# A minibinder against a GNAT family N-acetyltransferase

The binder covers a patch on a GNAT family N-acetyltransferase where an N-terminal strand and short helix lie beside a loop, with a later helix at the edge. Prolines and a phenylalanine offer nonpolar surface there, among acidic side chains and arginines.

Target sequence: MPEPLIRPARPDDEDALARLDRETWSPLHEVRPAPPGPDEPFFRPTCGPDAHLVAEHDGRAVGYVRLLRPTALESHAHVLQICGLAVAAEARGKGAGRALVRAAVAEARRRGARRITLRVLGPNTVARTLYASEGFAVEGVLPGEFHVGGRYVDDVLMGRSLL

Starting minibinder, 81 residues: MSDEVYRVRAYLPDSPEPVLSLAISDEGVYLGGGERRTASEVRRLLTDEQVAALRDYAARMKLKSRYWKELRDRIRAILDA

Predicted starting complex, target first:
Amino acid sequence: MPEPLIRPARPDDEDALARLDRETWSPLHEVRPAPPGPDEPFFRPTCGPDAHLVAEHDGRAVGYVRLLRPTALESHAHVLQICGLAVAAEARGKGAGRALVRAAVAEARRRGARRITLRVLGPNTVARTLYASEGFAVEGVLPGEFHVGGRYVDDVLMGRSLL
Amino acid sequence: MSDEVYRVRAYLPDSPEPVLSLAISDEGVYLGGGERRTASEVRRLLTDEQVAALRDYAARMKLKSRYWKELRDRIRAILDA
């Protein structure tokens, strides 16, 4: 599969992204105990379309990345955080995740961020490998921070300077 | 609702840069950052291209939730100003 088109999310992406979220839920990389419900809105006031980039293949959304300020504090305004990354099963292993991460880095630069950060569950070795290959370095580990799927898992903090 | 800020980035086809960026709250509208303005002041500052992009953004809304209904009303207040 050629690399997907990465574009800003539009308001009419909501149903596709909600479906993608439900279909890609896993205790390996999600802190929620269960998939989102079918009536749960995907876009919310704190994370609407402007927080998302969409990977598109053959006119269909096959993935997204969510990029938000980590807090509302002005002293923290120079940092953007990847707060979600999902790739449809049929698009995995074909570069969509890498393309989304690269696009998030480019978007963070475009917005003037000095750093881009993320958090990833310790057992999610696929995502950790992807982020490392895109220049993110581990900056901290919070041991046993989450209880998911009957296991206590680490929260791994990763970051990359954009300077 | 009164503490919420609605952020809109509207795009032309083929561009990763938004042609229009708004932050909308009960206290006013911020056009690309900077100073707070009324809906009427913002409307007068929009180019035809920006108006078209904002209309397209609104046309893609499905109005399934309170968030979309409130945002649509605020966008209309600007467009109809």

Every structure here is a computed model, and every effect on binding is predicted from those models rather than measured. Each variant is made from the best design so far, the incumbent, and compared with it.

## The binder's second and third helices

Variant 1 carries Arg60→Gly, in the binder's second helix. With this mutation, binding is expected to decrease sharply relative to the incumbent.

Binder Arg60 lies against target Arg10, Pro11 and Asp12, holding Asp12 through both a salt bridge and a hydrogen bond between backbones. With glycine, the binder has no reliably modelled placement. Glycine cannot form the salt bridge and tends to loosen helices, which probably outweighs any relief from the like charge of target Arg10. Arg60 stays.

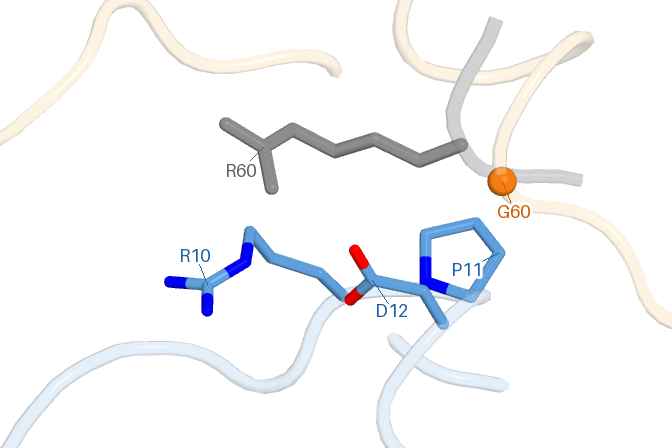
Arg60→Gly, with the old side chain in gray, the new residue in orange and target Arg10, Pro11 and Asp12 in blue. These views use one predicted model apiece and draw its polar contacts as dashes; the text goes by what most predictions agree on, which may be fewer bonds.

Variant 2 makes Tyr67→Ser in the binder's third helix. Predicted binding strength is far lower than for the incumbent.

The tyrosine rests on the target loop at Phe43, Arg44 and Pro45, where a broad ring suits the aromatic and proline surfaces. How the serine variant docks is uncertain, so its contacts cannot be read. Serine keeps a hydroxyl but lacks the ring, suggesting that the ring is what this loop needs.

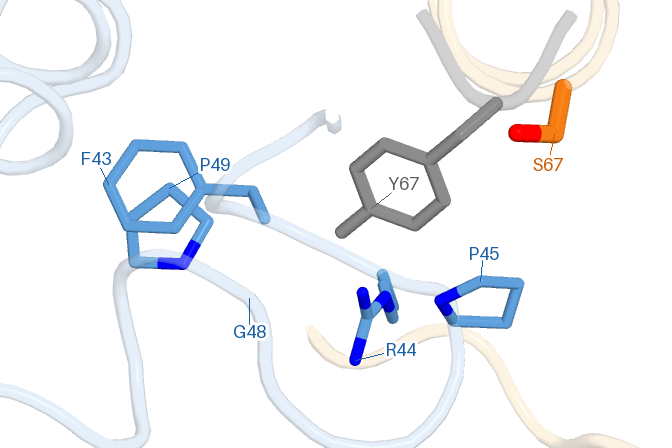
Tyr67→Ser, laid onto the earlier design's pose, with target Phe43, Arg44, Pro45, Gly48 and Pro49.

Variant 3 introduces Glu70→Thr, further along the same helix. The computed outcome is a more stable complex with the target.

Neither glutamate nor threonine keeps a lasting contact with the target from this position. Elsewhere, binder Arg7, in the first strand, now settles against target Asp50. Removing a negative charge may help near the target's acidic residues, or may subtly shift how the binder sits, but the contacts do not establish a cause. Thr70 is carried forward in the new incumbent.

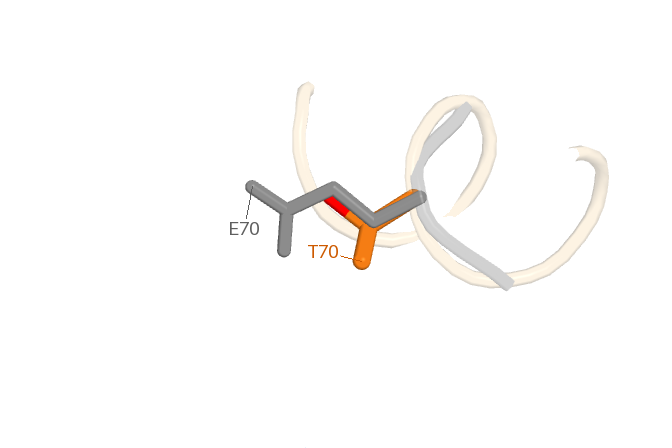
Glu70→Thr, with no target residue near enough to be drawn.

## Around target Pro45 and Pro11

Variant 4 places Val5→Trp in the loop before the binder's first strand. Modelled binding goes down steeply.

Valine only grazes target Pro45 and Thr46, and the much larger tryptophan does no more. Meanwhile, binder Arg9 loses its packing against target Arg111. The indole seems to find no pocket and may disturb the neighbouring strand, although these small changes do not fully explain so large a drop.

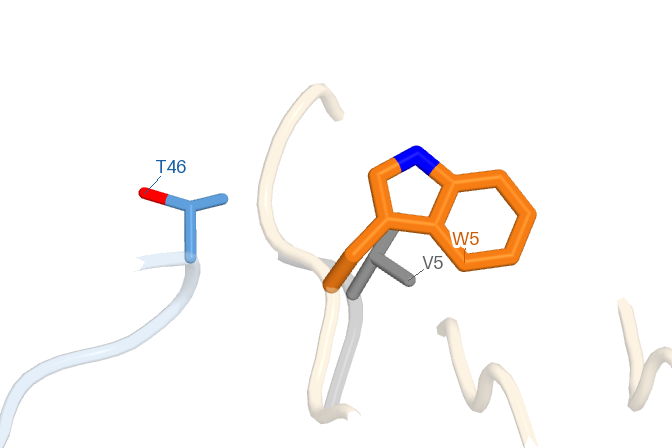
Val5→Trp, shown with target Thr46.

Variant 5 has Trp68→Thr, in the binder's third helix. In its presence, predicted binding appears greatly diminished.

Binder Trp68 joins two parts of the site. It touches Pro11 and hydrogen-bonds to Glu14 on the target's short helix, while also meeting target Phe43 and Pro49. The threonine variant yields no trustworthy arrangement of the complex. A small, branched side chain presumably cannot span this gap as the indole does, with its wide nonpolar face and its hydrogen-bond donor.

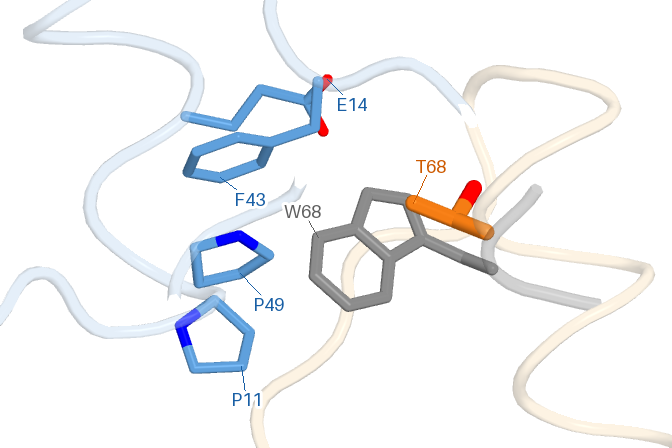
Trp68→Thr among target Pro11, Glu14, Phe43 and Pro49.

Variant 6 brings Lys62→His to the loop between the binder's second and third helices. Once this change is made, binding is expected to fall well below that of the incumbent.

The lysine forms a salt bridge with target Asp15, whereas histidine merely brushes target Glu14 and Asp15. Binder Tyr67 also loses its contact with target Phe43. Histidine is shorter and mostly uncharged at neutral pH, so the likely cost is the missing charge pair, compounded by looser aromatic packing nearby.

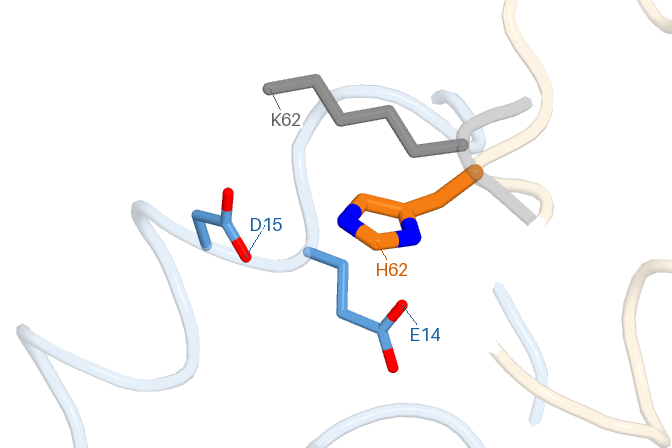
Lys62→His beside target Glu14 and Asp15.

Variant 7 returns to the binder's second helix with Arg60→Lys. Binding strength in the model seems much lower than for the incumbent.

Lysine still lies against target Pro11 and Asp12, but the salt bridge and backbone hydrogen bond to Asp12 are gone. It stays near the positive charge of target Arg10 while no longer packing against that residue. Binder Arg7 also comes close to a like charge, target Arg69. Positive charge alone appears insufficient at position 60, where arginine's reach and flat guanidinium group probably set the geometry.

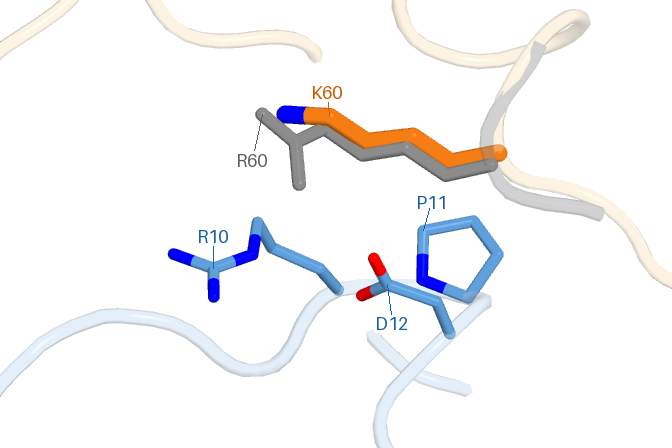
Arg60→Lys, with target Arg10, Pro11 and Asp12.

Variant 8 makes Tyr6→Leu in the binder's first strand. The predicted outcome is a strongly destabilized complex.

Both side chains contact target Pro45, and the visible loss lies elsewhere, between binder Arg9 and target Arg111. An aromatic ring often fits against proline better than a branched aliphatic group does, and tyrosine also favors strand structure more than leucine. Either could matter, but the contacts alone leave the size of the effect unexplained.

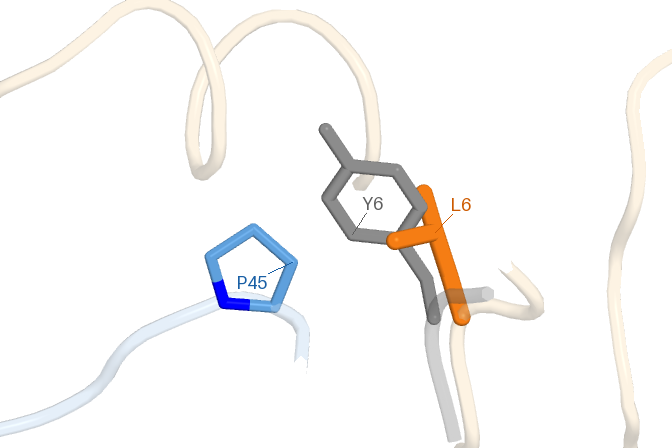
Tyr6→Leu next to target Pro45.

Variant 9 puts Arg60→His in the binder's second helix. What happens to computed binding is that it drops a long way.

The model gives no dependable docking to compare with arginine's hold on target Arg10, Pro11 and Asp12. Histidine is flat and can form hydrogen bonds, but it is short and usually neutral. Taken together, glycine, lysine and histidine suggest that this position needs arginine's combination of length, charge and hydrogen-bonding geometry. The incumbent still carries only Glu70→Thr.

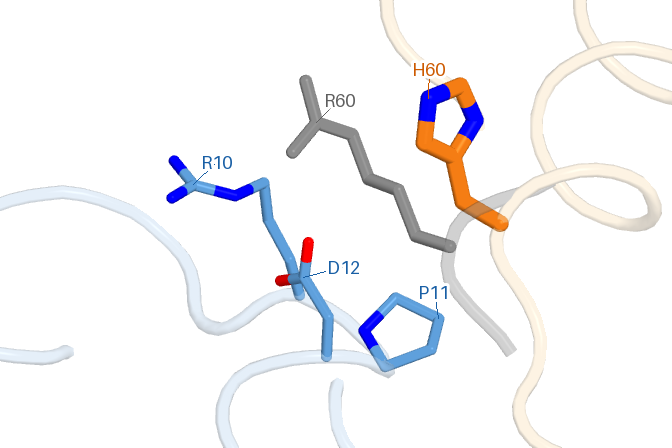
Arg60→His, with target Arg10, Pro11 and Asp12.

## The target's N-terminal strand and the binder's periphery

Variant 10 introduces Pro16→Met in the loop after the binder's first strand. With methionine present, predicted binding appears enhanced.

Proline reaches only target Arg110. Methionine keeps that contact and extends to Arg7, Pro8 and Leu53 on the target's strands. Its flexible, nonpolar chain plausibly fits the surface formed by leucine, proline and the aliphatic stems of the arginines. Releasing proline's constraint on the backbone may also help the loop settle. Met16 joins Thr70 in the incumbent.

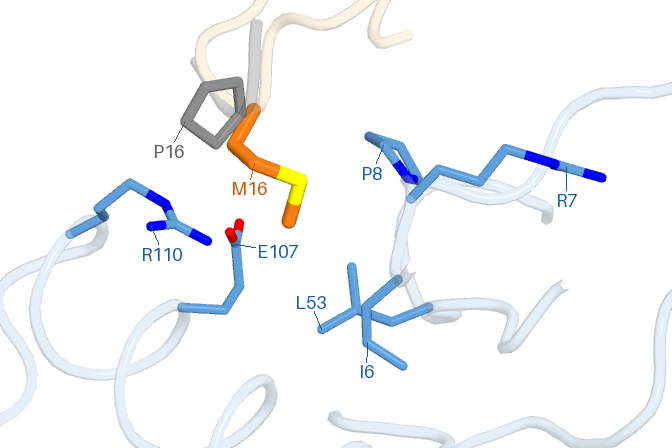
Pro16→Met, with target Ile6, Arg7, Pro8, Leu53, Glu107 and Arg110.

Variant 11 carries Tyr30→Arg, in the binder's third strand. For this variant, binding is expected to stay about level with the incumbent.

Neither residue engages the target in any sustained way. That probably explains why exchanging an aromatic side chain for a charged one matters so little here. The incumbent keeps Tyr30.

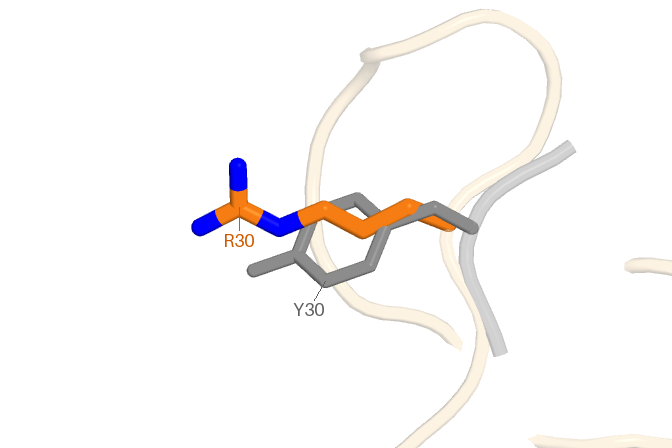
Tyr30→Arg, with no target residue close enough to show.

## From the target's Pro45 loop to its Arg110 helix

Variant 12 makes Tyr67→Gln in the binder's third helix. Its computed binding strength is far below the incumbent's.

Glutamine retains contact with target Pro45 but gives up Phe43 and Arg44. Other packing is lost too: binder Glu4 with target Pro45, binder Arg7 with target Asp50, and binder Trp68 with target Pro11. Binder Lys62 gains packing against target Asp12 and Glu14, and binder Lys64 against Glu14, apparently without making up the difference. As with serine, a polar side chain seems a poor substitute for the ring on this loop.

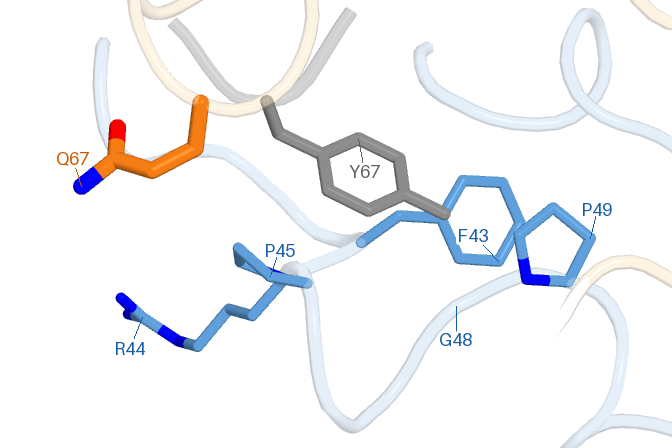
Tyr67→Gln beside target Phe43, Arg44, Pro45, Gly48 and Pro49.

Variant 13 has Met16→Tyr, in the loop following the binder's first strand. The modelled outcome is a much less stable complex.

Tyrosine still meets target Arg7 and Pro8 and adds Leu5, but it leaves Leu53 and Arg110. Binder Glu17 gains a salt bridge with target Arg110, which evidently does not compensate. The rigid ring appears to lie along the target's N-terminal strand, whereas methionine can bend toward Leu53. Shape therefore seems to count for more than bulk, and Met16 stays.

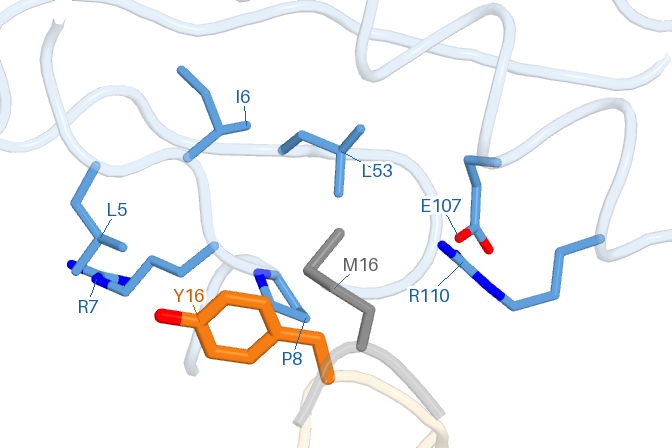
Met16→Tyr, with target Leu5, Ile6, Arg7, Pro8, Leu53, Glu107 and Arg110.

Variant 14 places Arg9→Ile in the binder's first strand. Predicted binding goes down markedly.

In the incumbent, binder Arg9 rests against target Asp50 and Arg111, despite sharing the latter's charge. Isoleucine keeps only the Asp50 contact, and binder Met16 parts from target Arg110. The long arginine probably helps hold this edge of the binder against the target helix, so relieving the apparent repulsion costs useful packing.

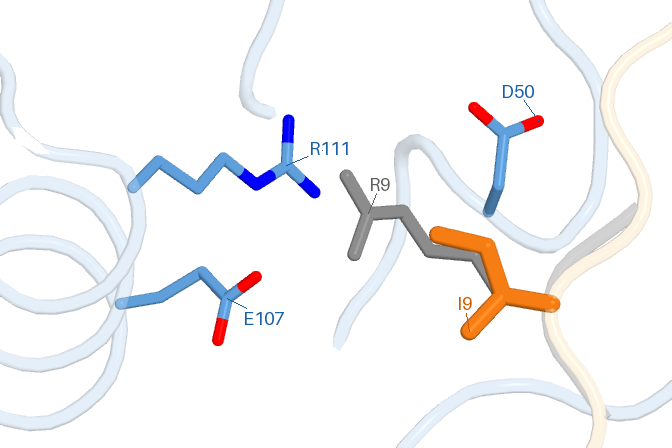
Arg9→Ile, with target Asp50, Glu107 and Arg111.

Variant 15 introduces Glu4→Asp in the binder's N-terminal loop. In the presence of aspartate, modelled binding appears essentially unaffected.

Both acidic residues sit against target Pro45, and neither forms a salt bridge with the target. Shortening the side chain by a methylene preserves its charge and its contact, which likely accounts for the tolerance. The incumbent keeps Glu4.

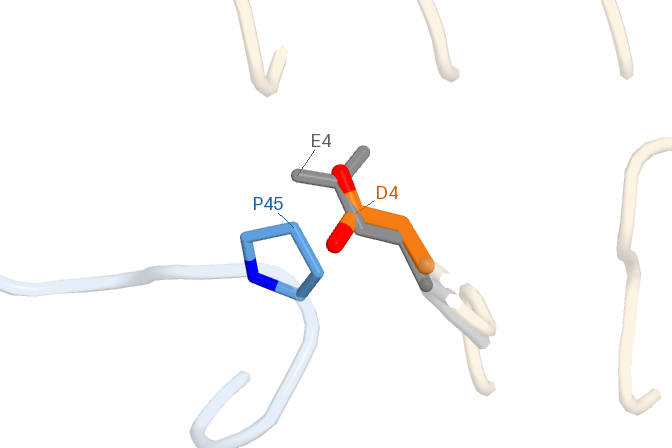
Glu4→Asp next to target Pro45.

## The whole interface

The best design overall combines Glu70→Thr and Pro16→Met, and it is predicted to bind far better than the starting design, with a confidently modelled interface.

Final sequence: MSDEVYRVRAYLPDSMEPVLSLAISDEGVYLGGGERRTASEVRRLLTDEQVAALRDYAARMKLKSRYWKTLRDRIRAILDA

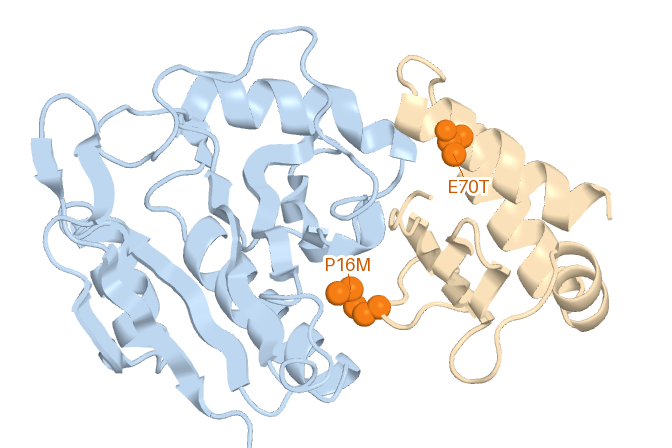
The whole final complex, with the target in pale blue, the binder in pale orange and the changed side chains, Met16 and Thr70, as orange spheres.

The predictions favor a binder with large aromatic side chains on its third helix: Tyr67 against the target loop from Phe43 to Pro45, and Trp68 reaching between target Pro11 and Pro49 while hydrogen-bonding to Glu14. Beside them, they favor long, positive side chains facing the target's acidic helix, with arginine at binder position 60 for Asp12 and lysine at position 62 for Asp15. Toward the edges, they favor a flexible, nonpolar methionine at binder position 16 reaching target Leu53, arginine at position 9 spanning target Asp50 and Arg111, and tyrosine at position 6 against target Pro45.

Threonine is preferred to glutamate at binder position 70 for reasons that remain unclear, and positions 4 and 30 tolerate the changes tried. The models argue against trading the interface's aromatic rings for smaller side chains, placing bulky rings at binder positions 5 or 16, and treating basic residues as interchangeable. They also favor keeping an arginine that packs well, even when a like charge lies nearby.